# Side-chain changes in a minibinder against a sigma factor region 4 protein

A tryptophan near the C-terminus marks a largely hydrophobic site on the target, an RNA polymerase sigma factor 70 region 4 type 2 domain-containing protein. The binder is a helical minibinder of 67 residues.

Target sequence: MTDVSDNLLEPGLREAAAGDARAWRVLVERHHARLRRMAGLRLDPRLRGRVDPSDVLQEAYLDAARRLPEYLEAPPLPFFLWLRQLVGTRLAKAHRAHLGTAARDVRREARPEPAPAASSVALAEHLTAAGPRPSEAAARQELRDRLRAALDEMDPIDREVLALRHFEQLTNAEIARTLGLADGTASKRYVRALERLQDILAADPGLIDGWLT

Starting binder sequence: SIGIILIIYILDFVLYADEPEARKLNDEFVAEFNKIKKDAGEVDEKTEKKLQKALDKFEKKMKKLLQ

Co-folded model of the target and the binder:
Amino acid sequence: MTDVSDNLLEPGLREAAAGDARAWRVLVERHHARLRRMAGLRLDPRLRGRVDPSDVLQEAYLDAARRLPEYLEAPPLPFFLWLRQLVGTRLAKAHRAHLGTAARDVRREARPEPAPAASSVALAEHLTAAGPRPSEAAARQELRDRLRAALDEMDPIDREVLALRHFEQLTNAEIARTLGLADGTASKRYVRALERLQDILAADPGLIDGWLT
Amino acid sequence: SIGIILIIYILDFVLYADEPEARKLNDEFVAEFNKIKKDAGEVDEKTEKKLQKALDKFEKKMKKLLQ
Repeated sequence: MTDVSDNLLEPGLREAAAGDARAWRVLVERHHARLRRMAGLRLDPRLRGRVDPSDVLQEAYLDAARRLPEYLEAPPLPFFLWLRQLVGTRLAKAHRAHLGTAARDVRREARPEPAPAASSVALAEHLTAAGPRPSEAAARQELRDRLRAALDEMDPIDREVLALRHFEQLTNAEIARTLGLADGTASKRYVRALERLQDILAADPGLIDGWLT
Repeated sequence: SIGIILIIYILDFVLYADEPEARKLNDEFVAEFNKIKKDAGEVDEKTEKKLQKALDKFEKKMKKLLQ
């Protein structure tokens, strides 16, 4: 259980809301790497070359700066998750603008939109982009190919929990808040997602053992 | 279970395997993992707790490296 003032304890929030540009920059820099990873993994691969994830982030940061005083008066989420929500809304908007996705999810009030799902293709790209140099050969590539295939086979809900935990580095508490889950449910879903991944990978015994000498 | 521990390790390492500092952490984890398995002979609940602690240490160091 976290303190009721968790998001008000983050250094620099009050100063940034009062217009301190340096405080704002420090806040953004603290979270930027995780948000860049989130945006890269959730931008549809078909938009590469047409939409730059950095541009999506910059637009979200501008939105956040404008809304920061309102946020601080009644924070609906810890600051990172709120900023992530704004990035997700910008990603969804980019997808509608460029892919023609039917966006009939208009509801009563303008609400933040859920971030697009991370596809197995996008997740696999992050495995490859952060992967080993060629010096470690075919075994690492085979493991990555098999992990990609396994992620593609997974139920979308299980894949999302793994993406949030391992690719975006969210804690189980942050996952619960992001997905609207009760206390402890995020942890149980995470364990189930791992068990499903284990079951899929067990079809190739020795793949995992090959990593350990 | 040991299988779950290995999957978490792989997910955490594969994402960052081209970083030289991540390779050092990987080598440390692999060495500790293999030592714990060798010392135990067979994996029981006590051994799994030791492996989980090794994984927790690895994950903590990896998160610091990437932040």

All structures and outcomes here come from computational prediction, and none from an experiment.

In the starting design, binder helix 1 supplies most of the interface. Its I10 and F13 rest against that tryptophan, target W211, while binder I7 and L11 meet target L197, and binder D12 hydrogen-bonds to target H166. Each mutant is made from and compared with the current lead, initially the starting design.

## 1. I7E

I7E is predicted to diminish binding sharply. Binder I7, in helix 1, lies against target L197 and Q198, and with glutamate there the binder has no reliable placement. The likely cause is the cost of burying a charge where a hydrocarbon side chain sat.

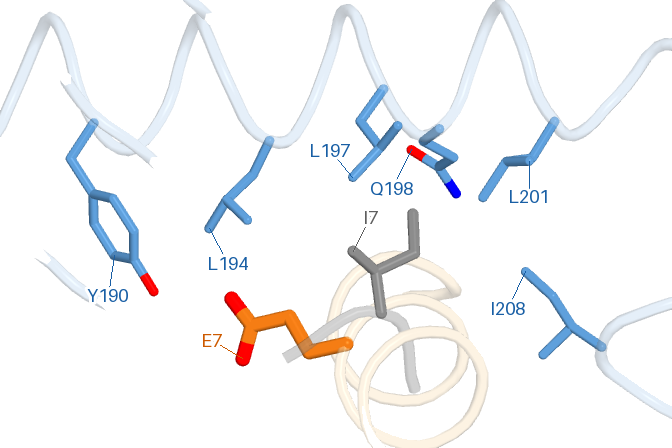
I7E is laid onto the earlier design's pose near target L197 and Q198, with the old side chain gray, the new one orange and target residues blue. Dashes in these pictures mark polar contacts in a single prediction; some don't hold up in repeat predictions, and the text doesn't count them.

## 2. D12M/V14I

D12M/V14I comes out far behind in the prediction. In helix 1 of the current lead, D12 hydrogen-bonds to target H166 and V14 touches target L127. Methionine cannot reproduce the carboxylate's hydrogen bond, and isoleucine needs more room than valine. Either could matter, but the mutant's position on the target is too uncertain to say.

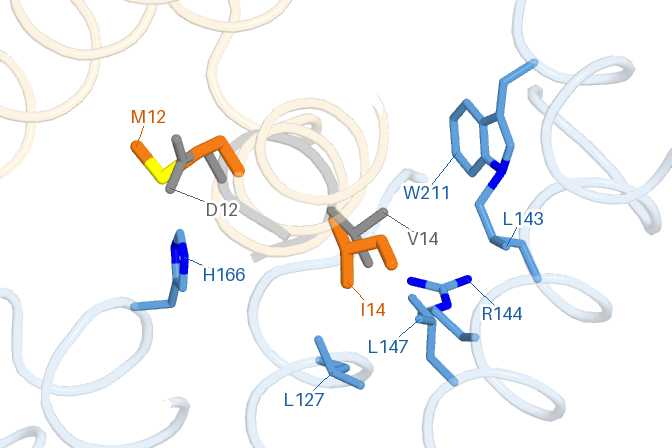
D12M and V14I are laid onto the earlier design's pose, with target L127, L143 and H166.

## 3. I7W/Y16F

I7W/Y16F is expected to be a much weaker binder. Within helix 1, it puts a bulky indole where binder I7 meets target L197 and Q198, and removes the hydroxyl of binder Y16, which hydrogen-bonds to target Q169. No dependable complex emerges. Crowding and a lost polar bond are both plausible causes.

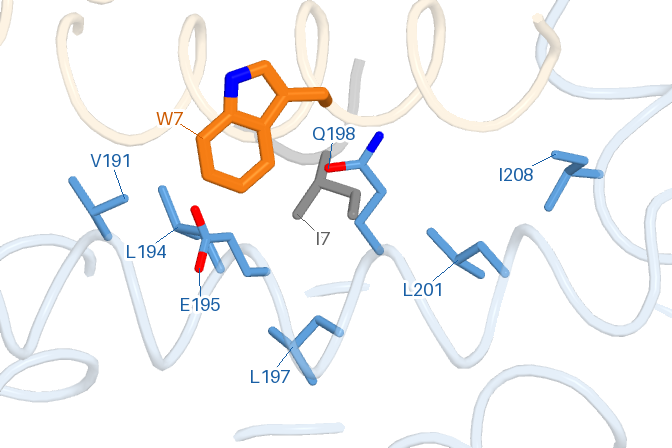
I7W is shown among target L194, L197, Q198 and L201.

## 4. L6K

L6K is predicted to boost binding. Binder L6, in helix 1, leans on target I208 and L212. Lysine keeps this packing and adds a salt bridge to target D209, so it probably suits the spot by combining a nonpolar stem with a charged tip. Elsewhere, binder V14 reaches target L143, binder F29 reaches target L212, and binder Y16 hydrogen-bonds to the backbone of target H166. This mutant becomes the current lead.

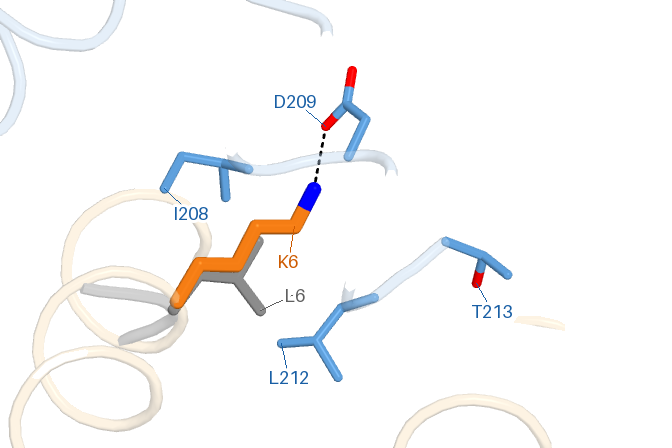
L6K is shown beside target I208, D209 and L212.

## 5. D18L

The prediction puts D18L far behind the current lead. Binder D18, in the loop after helix 1, both touches and hydrogen-bonds to target T128. A leucine side chain cannot form such a bond, and the mutant finds no convincing position on the target. Aspartate may help hold this loop in place.

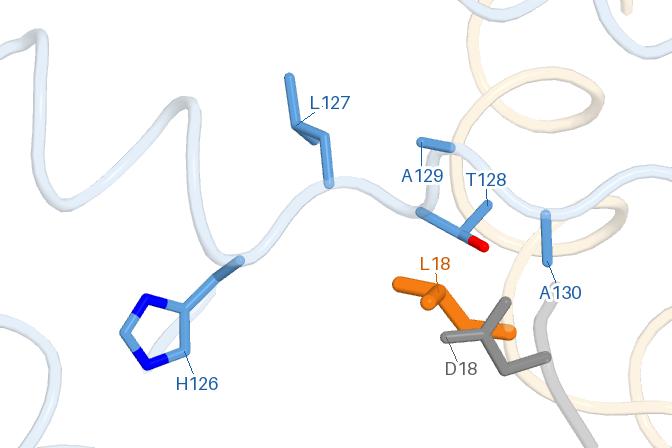
D18L is overlaid on the earlier design's pose near target L127, T128 and A129.

## 6. E59W

A large loss of binding is predicted for E59W. Binder E59, in helix 3, only grazes target R165 and H166 in the current lead, yet the mutant cannot be placed with confidence. Such light contact does not explain the size of the effect, although losing a negative charge near an arginine or adding a large ring might contribute.

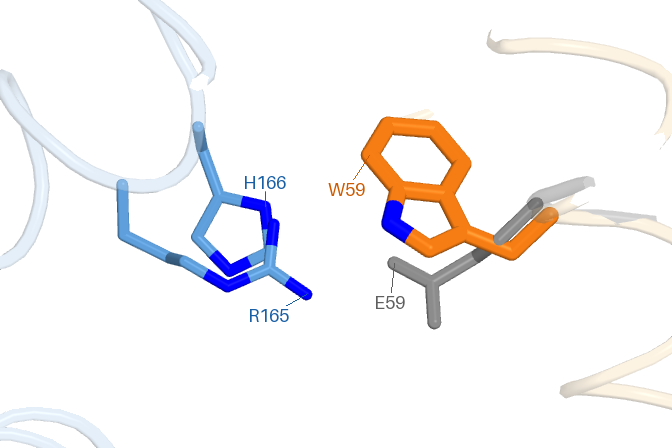
E59W is overlaid on the earlier design's pose beside target R165 and H166.

## 7. A17S

With A17S, the design is expected to be a far weaker binder. Loop residue A17 of the binder makes only marginal contact with target T128 and R140. Serine adds just a hydroxyl, but the modelled complex becomes unreliable. The contacts offer no clear reason.

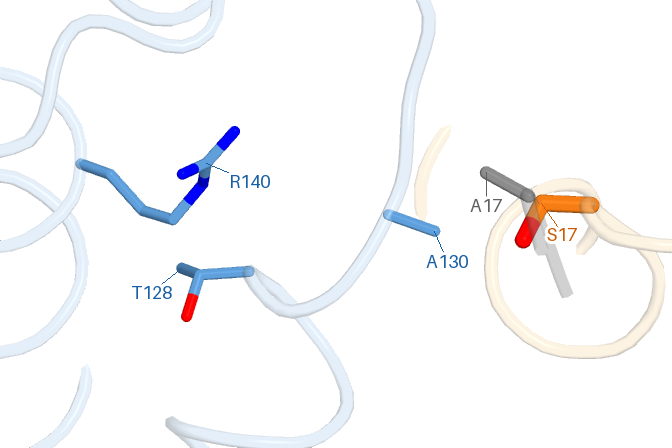
A17S is shown with target T128, A130 and R140.

## 8. I7F

I7F is predicted to diminish binding greatly. In the current lead, I7 fits against target L197, Q198 and I208. Phenylalanine keeps Q198 and I208 but trades L197 for L201. Along helix 1, binder K6, V14 and L15 lose target I208, L143 and H126, respectively, although binder L66 gains target Q169. The ring may displace the helix, suggesting that position 7 needs the shape of isoleucine as well as its hydrophobicity.

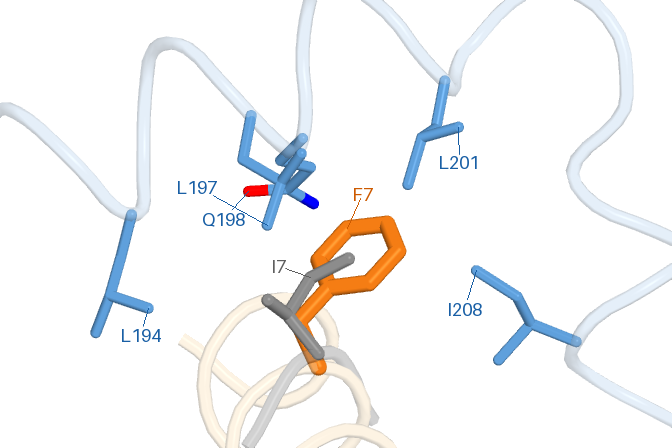
I7F is shown among target L197, Q198, L201 and I208.

## 9. I4N/D18M

I4N/D18M falls far behind in the prediction. Binder I4, early in helix 1, sits against target L194 and E195, while binder D18 hydrogen-bonds to target T128. The changes put an amide on a leucine contact and a nonpolar chain in place of a hydrogen-bonding one, leaving no trustworthy pose. The result resembles that of D18L, but I4N may also contribute.

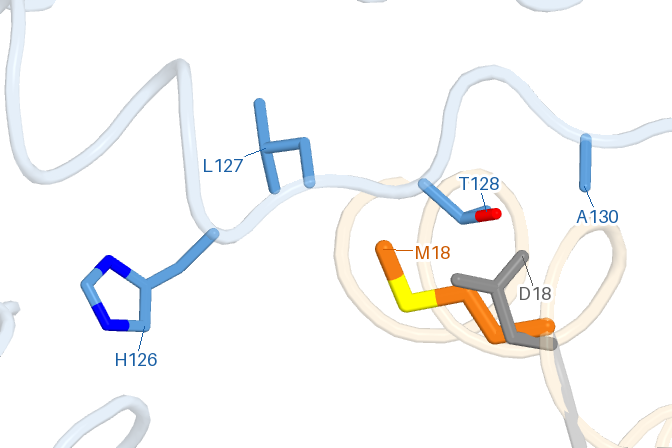
D18M is laid onto the earlier design's pose near target H126, L127 and T128.

## 10. K6Y

K6Y is expected to make a much weaker binder. Tyrosine still covers target I208 and L212 but cannot form lysine's salt bridge to target D209. Binder V14 also loses a backbone hydrogen bond with target T128, and binder L15 and F29 part from target H126 and L212, respectively. Since leucine and tyrosine both pack here and both trail lysine, charge is the likely distinction.

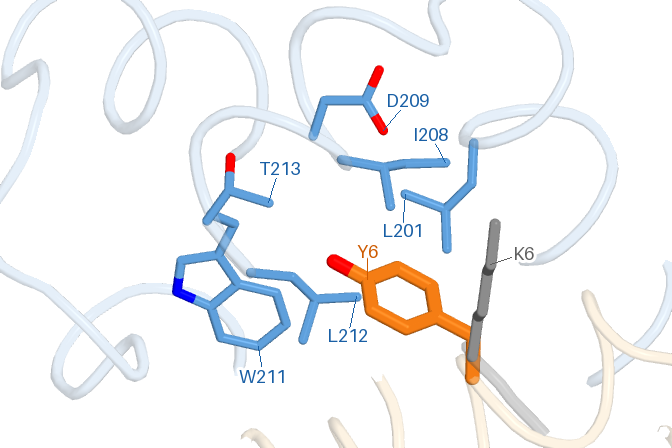
K6Y is shown with target I208, D209, W211 and L212.

## 11. A17G/N34K

A17G/N34K comes out about level in the prediction. In the binder loop, G17 forms a backbone hydrogen bond to target R140, which alanine only brushes. In binder helix 2, K34 turns a faint contact with target T213 into packing and a hydrogen bond to its backbone. The backbone of binder F13 also bonds to target R140, while binder Y16 loses its bond to the backbone of target H166. Gains and losses may offset each other, and neither change is kept.

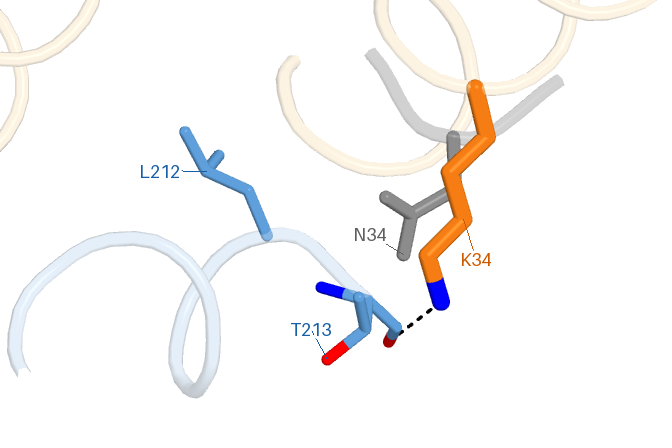
N34K is shown beside target L212 and T213.

## 12. F29K

F29K is predicted to diminish binding. Binder F29, in helix 2, rests on target L212, whereas lysine finds no stable partner. Binder L15 also loses target H126. New contacts from binder F13, V14 and K37 to target L143, L147 and T213, respectively, do not compensate. The aromatic ring may support both the interface and the binder's own fold.

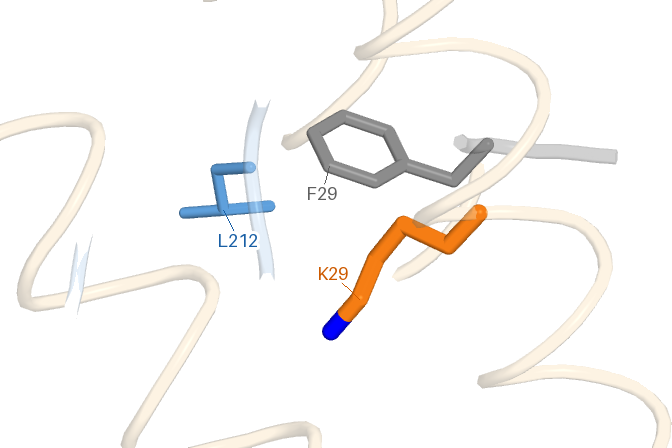
F29K is shown with target L212.

## 13. A17G

On its own, A17G leaves predicted binding essentially unchanged. Glycine again replaces alanine's slight contact with target T128 and R140 with a backbone hydrogen bond to R140. Added loop flexibility may cancel the value of that bond. Taken with A17S, this suggests that the position tolerates a smaller side chain more readily than a larger, polar one. The current lead keeps alanine.

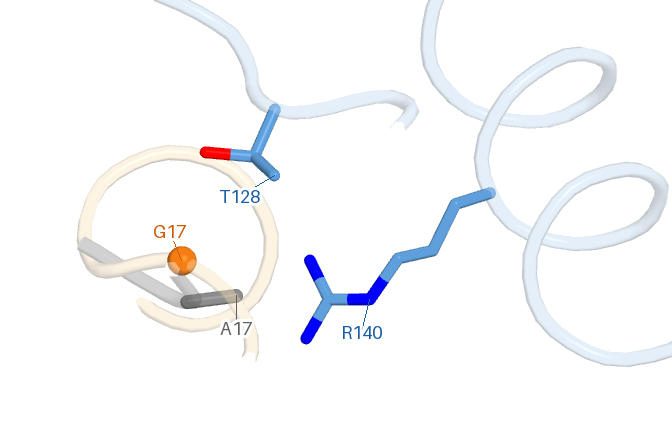
A17G is shown near target T128 and R140.

## 14. L15I/Y16N

The prediction places L15I/Y16N far behind. At the end of binder helix 1, L15 nestles against target H126, H166 and F167, and binder Y16 hydrogen-bonds to target Q169 and the H166 backbone. The mutant has no well-defined pose. Isoleucine branches closer to the backbone and asparagine is much shorter than tyrosine, so either may fail to reach these partners.

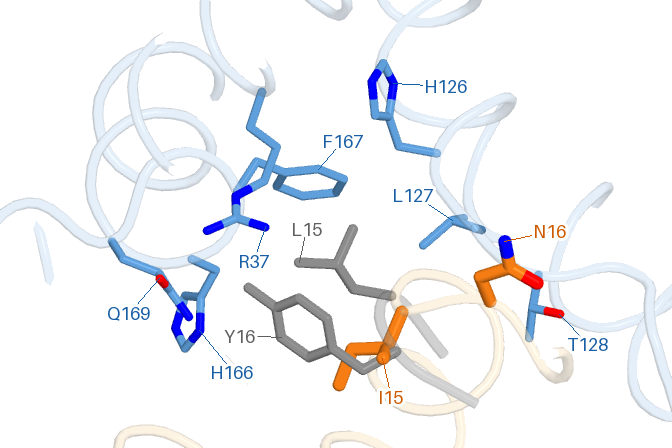
L15I and Y16N are laid onto the earlier design's pose, with target H126, H166, F167 and Q169.

## 15. L15V/E59K

L15V/E59K is expected to be a weaker binder. The shorter V15 gives up leucine's hold on target H126, H166 and F167, and binder K59 brings a positive charge close to target R165. Binder F13 loses target R140 and binder V14 loses target T128 and L143, though binder L11 gains target F167. Lost packing and charge repulsion are both reasonable explanations, and this mutant cannot separate them.

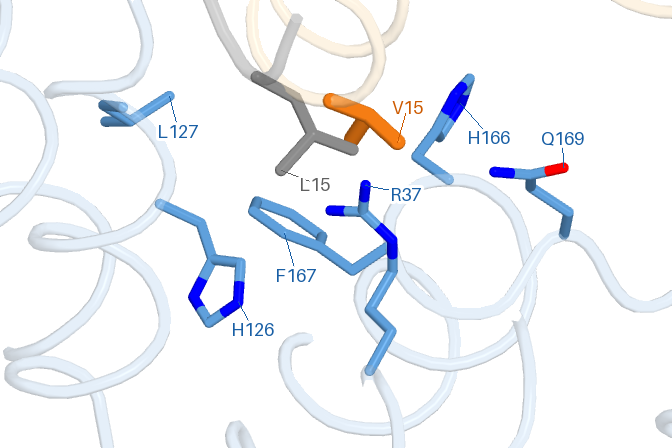
L15V is shown among target H126, L127, H166 and F167.

## 16. I4V/V30A

I4V/V30A comes out ahead in the prediction. Both side chains shrink: in binder helix 1, V4 keeps target L194 but leaves E195, and in binder helix 2, A30 only skims target L212, on which valine rested. Binder V14 gains target R144 and L147, and binder Y16 bonds to the backbone of target F167. The backbone bond from binder V14 to target T128 disappears, as does the contact of binder F29 with target L212.

Reduced bulk may let helix 1 settle differently, although neither change can be credited alone. Both join L6K in the current lead.

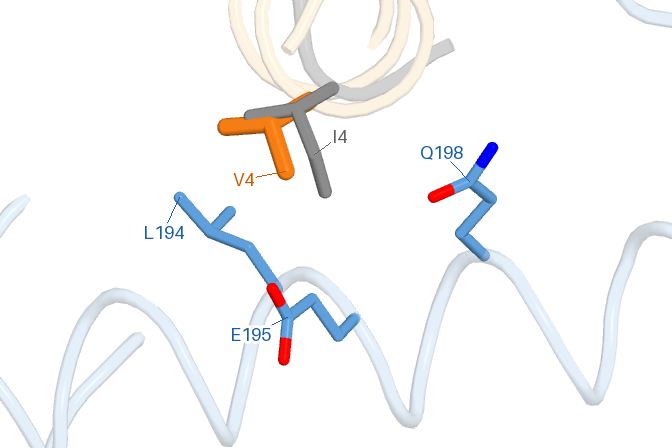
I4V is shown beside target L194, E195 and Q198.

## 17. K63S

K63S is predicted to boost binding. Binder K63, in helix 3, lies at the fringe of target Q169 and T171, and serine retains only a light touch on Q169. Binder D18 loses a salt bridge to target R144 and binder K37 leaves target T213, so the contacts do not explain the gain. Relief of repulsion is one possibility, since K63 sits near target R165 in the starting design. The change is carried forward.

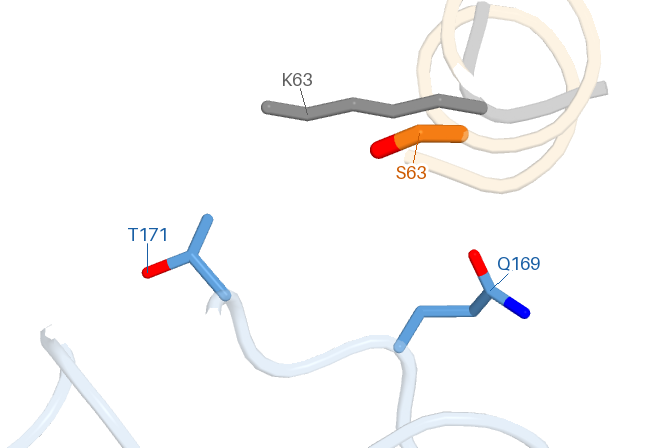
K63S is shown with target Q169 and T171.

## The final design and what the target favors

The best design overall is I4V/L6K/V30A/K63S. It has a confidently modelled interface and is expected to be a much stronger binder than the starting design.

Final binder sequence: SIGVIKIIYILDFVLYADEPEARKLNDEFAAEFNKIKKDAGEVDEKTEKKLQKALDKFEKKMSKLLQ

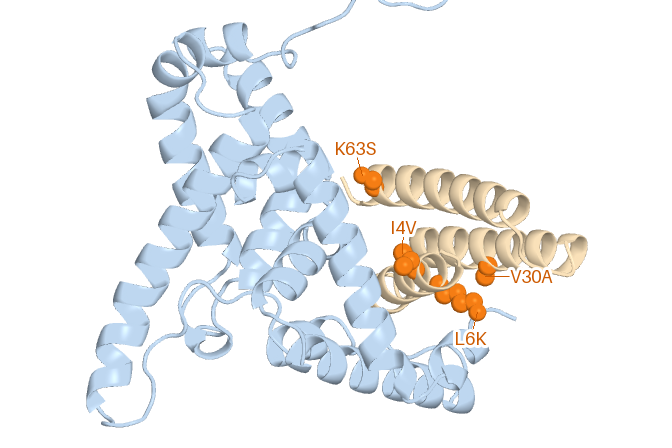
The whole final complex is shown with the target pale blue, the binder pale orange and the side chains that differ from the start as orange spheres.

The predictions favor a helix with a closely fitted hydrophobic face. Binder I7, I8, I10, L11, F13, V14 and L15 cover a target surface that includes L127, L143, F167, L194, L197 and W211, while binder Y9 and F33 cover target L212. Several of these are never varied, so their roles rest on contacts alone. Position 7 favors isoleucine over a charged or aromatic side chain. Leucine appears preferable at position 15, though it is tested only in paired changes.

Around this face, the predictions favor matched polar groups, most clearly binder K6 beside target D209. They also support keeping binder D18 in the loop and binder E59 near target R165 and, less directly, binder D12 and Y16 for hydrogen bonds around target H166. Small side chains suit the binder's periphery: alanine or glycine at 17, serine at 63, and valine at 4 together with alanine at 30.

The computed outcomes argue against aromatic rings at binder positions 6, 7 and 59, serine at 17, a hydrophobic residue at 18 and lysine at 29. Extra contacts at the rim do not by themselves improve predicted binding, which appears to depend more on shape and charge that suit the seating of helix 1.